Client: Which surface does my 75-residue minibinder cover on its target, the Blastocystis pre-rRNA-processing protein TSR2?

Target: MSQSPQGFEALVLAVRLVMAKWATLTHAVENDWAGGDSLMMKRLMENDLLMNIQERWNASGKNAEMYKEEISEFLLGEMSDTFNCELEDGSDQEIAEIILHFYKACREGDMSVVNNFIQKNQNLIEGVNKYLEATRNYRQYDGEDDGEMNMDDYEEVEMEEEKPKNQPDEDGWIIV

Starting binder: SPRSRRPRVRVRTERTPDGREIILLRLDVPAEPEDVASIIRFMRRRYKNPEIRVRPVPGGVEILIDIDPKSEVAQ

Co-folded model of the target and the binder:
Amino acid sequence: MSQSPQGFEALVLAVRLVMAKWATLTHAVENDWAGGDSLMMKRLMENDLLMNIQERWNASGKNAEMYKEEISEFLLGEMSDTFNCELEDGSDQEIAEIILHFYKACREGDMSVVNNFIQKNQNLIEGVNKYLEATRNYRQYDGEDDGEMNMDDYEEVEMEEEKPKNQPDEDGWIIV
Amino acid sequence: SPRSRRPRVRVRTERTPDGREIILLRLDVPAEPEDVASIIRFMRRRYKNPEIRVRPVPGGVEILIDIDPKSEVAQ
């Protein structure tokens, strides 16, 4: 008999919000560190994570346990392999710990942790929905025609050209 | 063009006792000035008044970004 777990739907949304708040991943996508279609690569990574969570959610006993290291090693590997980004800031551990906390709370029937997190980040939900819609079908093919001309920009010249030269400090840093 | 140019990025962060976040990015060759500029534009869009410093290092470039994580701007 299928359980209609509203708890899982809330957990999924919370995880998507955690991923949306992860600045390093957002930066990797916006600068296309995956070498093409980084937004779709983010969606695939997120889907793989959520499928793993779903498997545990649908299991019982020992098969329902999740461990922080499973999540953090997945995130570390995906950032390195897909986005060419080596995480040395502990963010894989931090994100993993948050996701594990949400999973455990929801598994124990305490939805307040996830619901409070969703409420606090309600302003991000519209952006998450747009991202899900934009990545629902693979952007396929159609871009083959490379008639890309994009540049319309605008003739307007960049104005902020180099400001008065900032000098490097004793350690070589230049303030920008 | 999809000339797949993907500089390796190493990310380190730490949070100061007063709540600011320091993000250190190291972009290894073949990073180009536009890779650095893109990061700077992203941080300026996402946070109010980020303090950003850049320096060349052997094998690449480092970018230090000092931000108030509570100043993140909603998209």

Consultant: Its first strand pairs with the target's N84 to D89 stretch, its helix lies against target residues A23 to N31, and its third strand pairs with the target's tail, around W173 to V176. All structures and binding changes here are computed, with no confirmation by measurement.

Client: What consequence do P7N and R53W have for binding?

Consultant: Predicted binding becomes much weaker. Binder P7 only grazes target N84, while binder R53 rests against target W173 and I175. The candidate cannot be placed reliably, so neither mutation can be singled out.

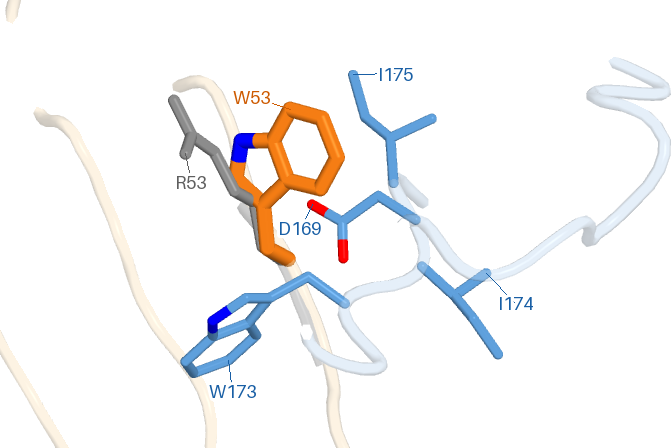
R53W beside target W173 and I175, with the old side chain gray, the new one orange and target residues blue. Throughout, dashed lines are the polar contacts of just the one model drawn; the text counts only contacts that most of the models share.

Client: I only have budget for improvements. Does R8E with R53Y qualify?

Consultant: It doesn't; modelled binding drops sharply. Binder R8 hydrogen-bonds to target N84 and forms a salt bridge with E86. The new contacts are uncertain, but glutamate could repel E86, and replacing binder R53 may disturb the tail contacts.

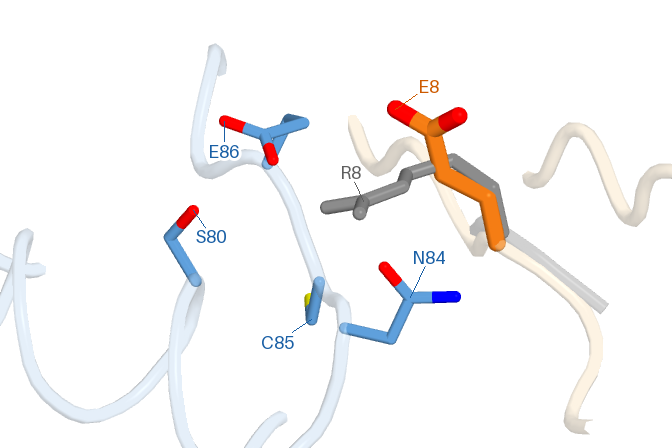
R8E near target S80, N84 and E86.

Client: Where does R55A with E62D stand relative to the parent sequence, the best design so far?

Consultant: Behind it, in the predictions. Binder R55 hydrogen-bonds to the target's D171 backbone and, like binder E62, lies against target W173. Shorter side chains might cover that tryptophan less well, though no dependable structure shows it.

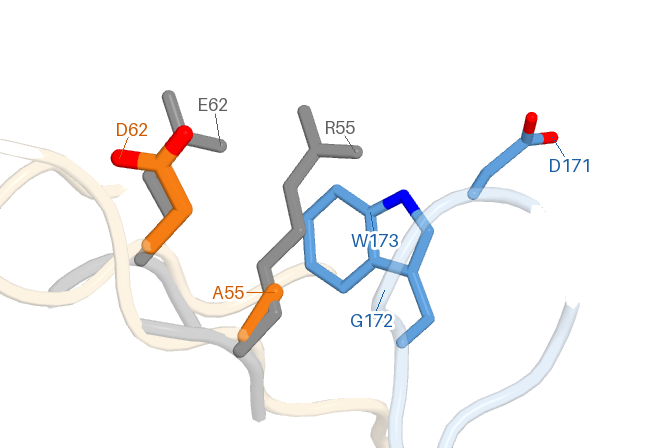
R55A and E62D with target D171, G172 and W173.

Client: Do T13R and R55V impair binding?

Consultant: Yes, binding is predicted to suffer. Binder T13 sits against target D89, and valine cannot make binder R55's side-chain hydrogen bond. Whether the new arginine reaches the aspartate is unresolved.

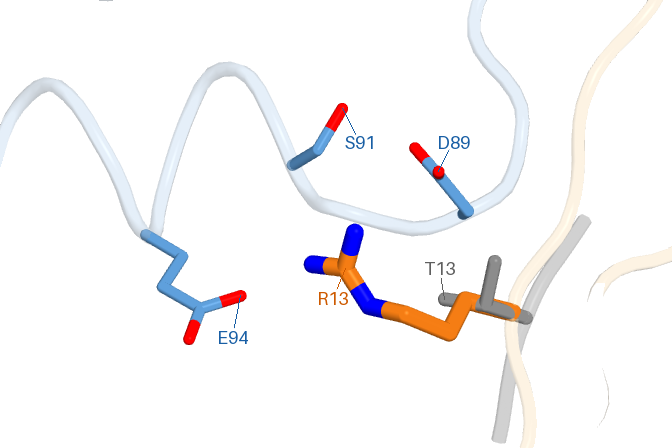
T13R laid onto the parent's pose, near target D89, S91 and E94.

Client: What happens to binding with I52Y and R55V?

Consultant: It is expected to become much weaker. Binder I52 pairs backbones with target V176 and nestles against it. Tyrosine may be too bulky there, but binder R55 is also gone and the candidate's placement is uncertain.

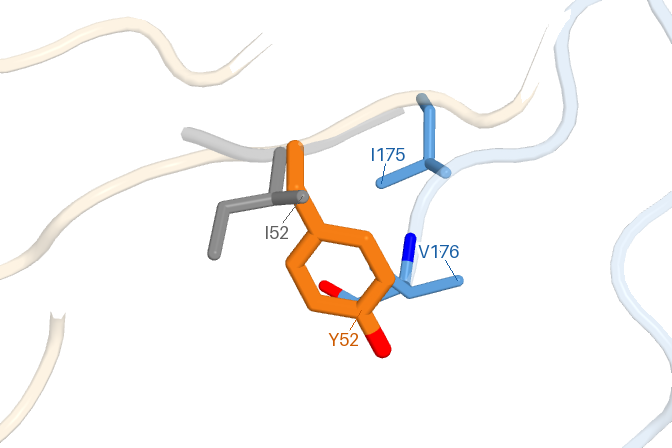
I52Y superimposed on the parent's pose, with target I175 and V176.

Client: Does a candidate with R8G, R45E, Y47L and R55S earn a place in my budget?

Consultant: No, computed binding falls steeply. It removes the binder arginines that engage target E86, E30 and D171, plus a tyrosine that brushes target A23. No trustworthy arrangement emerges, but lost positive charge facing an acidic surface is a plausible cause.

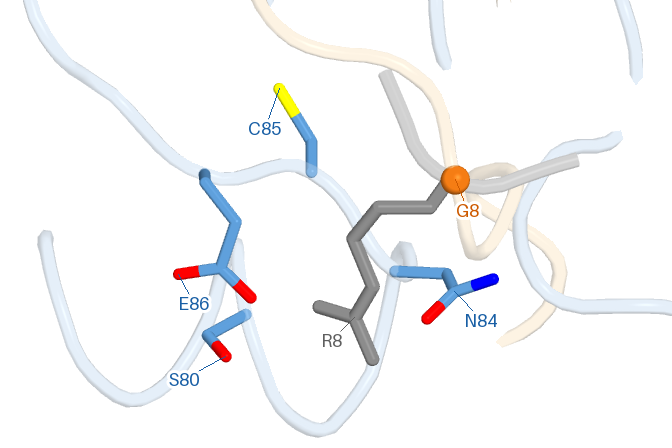
R8G overlaid on the parent's pose, near target N84 and E86.

Client: How does the combination of R8H, F42Y, R44M and I52Y compare with the parent sequence?

Consultant: It is predicted to be far behind. In the parent, binder R8 pairs with target E86, binder F42 leans on the target helix, and binder R44 and I52 hold target V176. All three patches change and the new geometry is unclear, so the cause stays open.

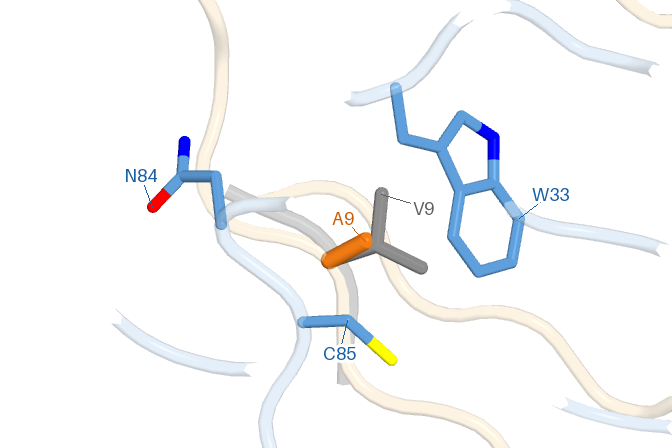
R8H alongside target S80, N84 and E86.

Client: Do V9A and L24D harm binding?

Consultant: Yes, modelled binding is impaired. Binder V9 contacts target W33, and binder L24 contacts target W173. With no reliable model of the candidate, I can only infer that a smaller side chain and a charged one suit these tryptophans less well.

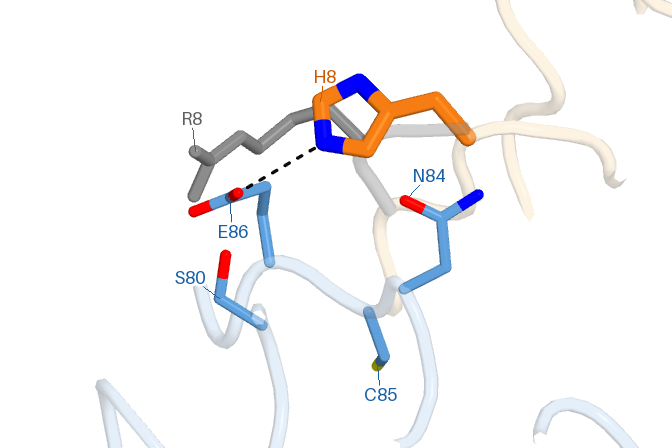
V9A next to target W33, N84 and C85.

Client: What effect do T13A and F42N have, still on the starting design?

Consultant: Predicted binding becomes much stronger, and both mutations enter the parent sequence. Binder A13 keeps the contact with target D89. Where binder F42 lies across target T26, H27 and E30, N42 hydrogen-bonds to N31 and the E30 backbone. Binder I39 and Y47 also gain hydrogen bonds, to target N31 and H27 respectively. An amide may suit this polar patch better than a phenyl ring, although T13A could contribute too.

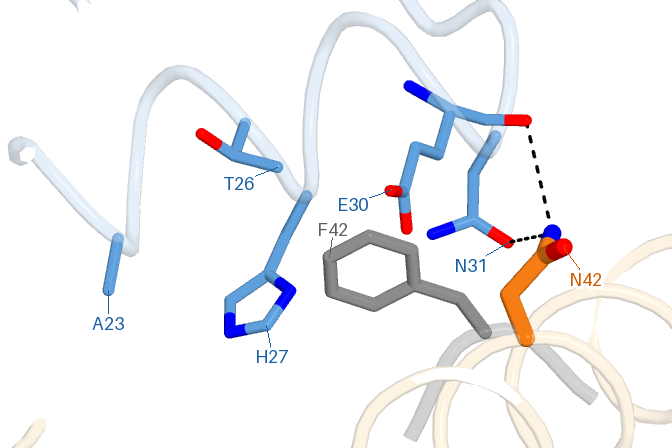
F42N facing target T26, H27, E30 and N31.

Client: Do A37E and S38R qualify as an improvement on that?

Consultant: They do; expected binding goes up, and both carry forward. Binder position 37 has no lasting contact before or after, and R38 lies against target N31, where serine makes a hydrogen bond. The bond from binder Y47 to target H27 also disappears, so the contacts don't explain the gain.

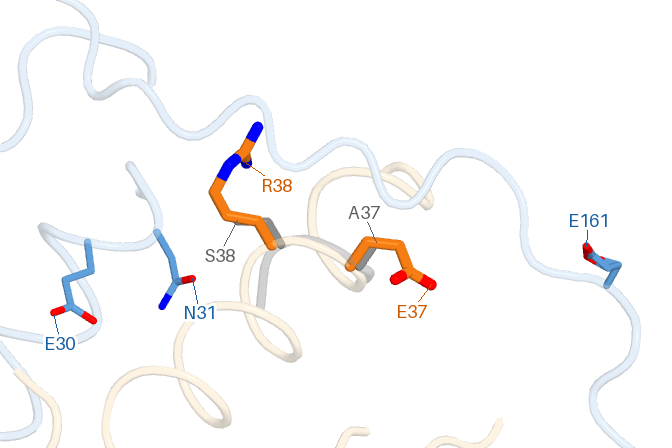
S38R and A37E with target E30, N31 and E161.

Client: Where does E62D with I67F stand against this parent sequence?

Consultant: Behind it, as modelled. Binder D62 still meets target W173, while F67 skims target H27, which the isoleucine doesn't steadily reach. Nothing in those contacts accounts for the loss.

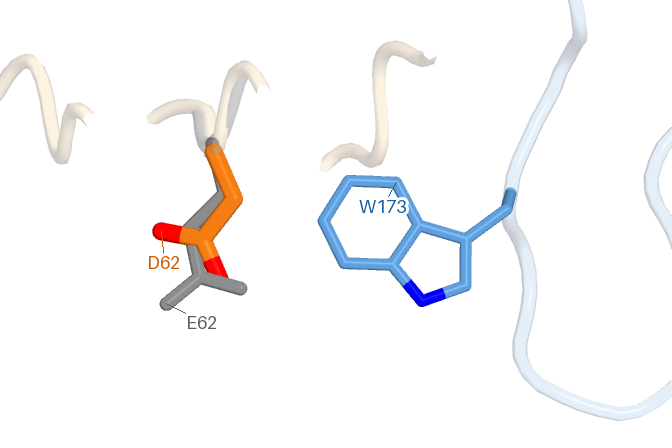
E62D beside target W173.

Client: Do R5W, P7D, V9R and V54F together impair binding?

Consultant: Yes, severely, according to the predictions. Binder R5 and P7 make little or no contact, but binder V9 and V54 sit in the paired strands, against target W33 and V176 respectively. Larger side chains might disrupt that pairing, though the candidate has no well-defined position to check.

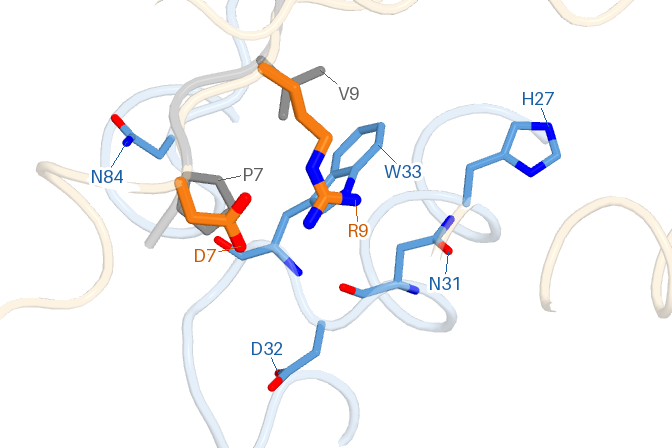
V9R and P7D laid onto the parent's pose, near target N31, W33 and N84.

Client: What follows for binding from R6P, I23L, P30V and E62D?

Consultant: It is predicted to become stronger, so all four join the parent sequence. Binder P6 stays against target G35 and N84 but lacks the arginine's hydrogen bonds, while binder R8 gains hydrogen bonds to target S80. Binder L23 still grazes target H27, binder V30 makes no steady contact, and binder D62 stays on target W173. Proline may stiffen the loop and help position R8, but no mutation is isolated. E62D also appears in two losing candidates, so its own effect is unknown.

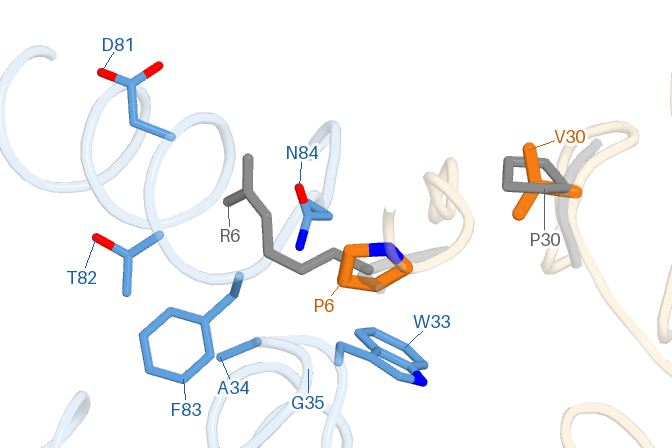
R6P and P30V with target A34, G35, T82 and N84.

Client: Is R46K with Y47L worth my budget?

Consultant: It isn't; computed binding goes down a long way. Binder R46 forms a salt bridge with target E30, whereas lysine only brushes that helix. Binder Y47 rests on target H27, and leucine loses the contact. A new salt bridge from binder R10 to target E88 doesn't compensate. Arginine's reach, the aromatic ring or both probably matter here.

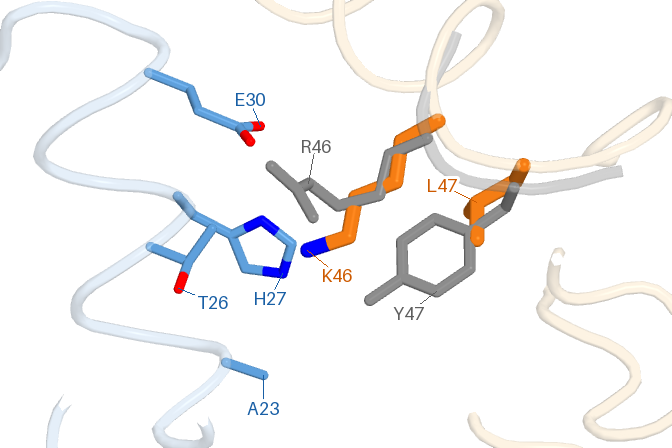
R46K and Y47L opposite target T26, H27 and E30.

Client: Where do E37D and V54S leave the binder relative to the parent sequence?

Consultant: About level in predicted binding, so neither is kept. Binder position 37 loses a faint contact with target E160. Binder S54 loses valine's contact with target V176 but keeps the backbone pairing with I174, which may be what counts most there.

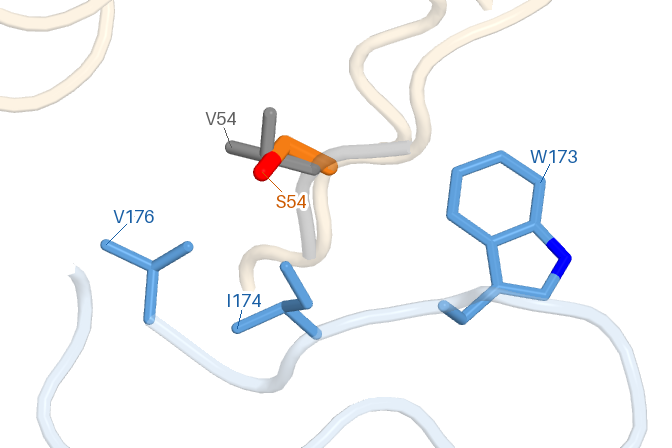
V54S near target W173, I174 and V176.

Client: Do L23Y and I40L weaken binding?

Consultant: No; modelled binding is essentially intact, and the parent sequence stays. Binder Y23 and L40 turn glancing contacts with target H27 and V176, respectively, into fuller ones, with no evident benefit.

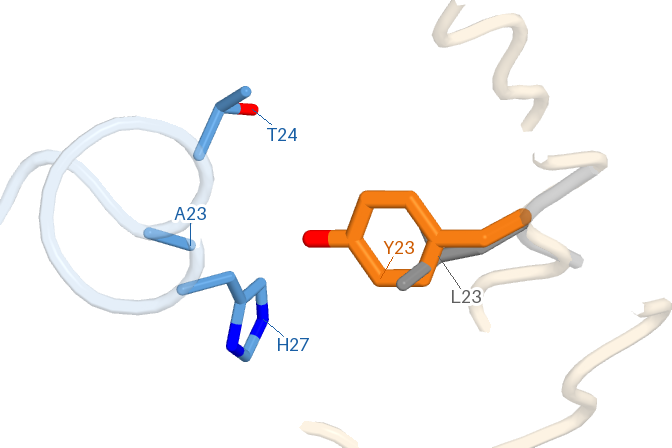
L23Y beside target A23, T24 and H27.

Client: Which design comes out best overall?

Consultant: The one carrying R6P, T13A, I23L, P30V, A37E, S38R, F42N and E62D. It is predicted to bind far better than the start, with a confidently modelled interface.

Final binder: SPRSRPPRVRVRAERTPDGREILLLRLDVVAEPEDVERIIRNMRRRYKNPEIRVRPVPGGVDILIDIDPKSEVAQ

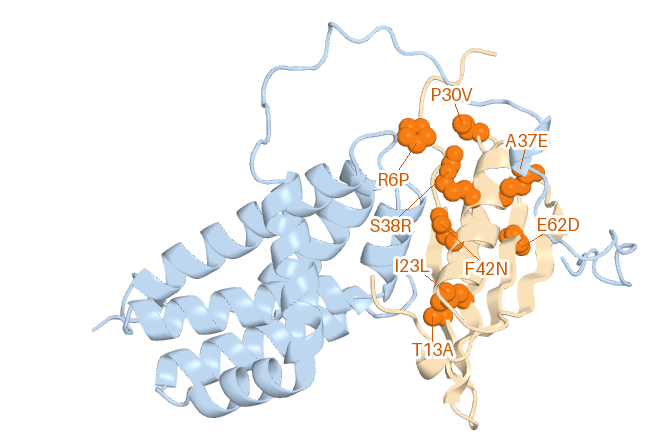
The final complex, with the target pale blue, the binder pale orange and side chains that differ from the start as orange spheres.

Client: What does this target want from a binder?

Consultant: The predictions favor backbone pairing at two sites, with a largely polar helix contact alongside. At the first site, binder V9 and V11 pair with the target's N84 to D89 stretch and set compact hydrophobic side chains against W33, while binder R8 and R12 supply positive charge for target E86 and E88.

At the tail, binder I52 and V54 pair with target V176 and I174, binder R44 hydrogen-bonds to the V176 backbone, and binder R53, R55, D62 and L64 surround target W173. Along the target helix, the favored binder has a small amide at 42 for target E30 and N31, arginines at 45 and 46 for E30, and tyrosine at 47 for H27.

The predictions argue against removing binder arginines 8, 46, 53 and 55, putting bulky residues at 9, 52 or 54, and thinning the hydrophobic cover on the target's tryptophans. Every candidate combines mutations, so each of these preferences remains an inference.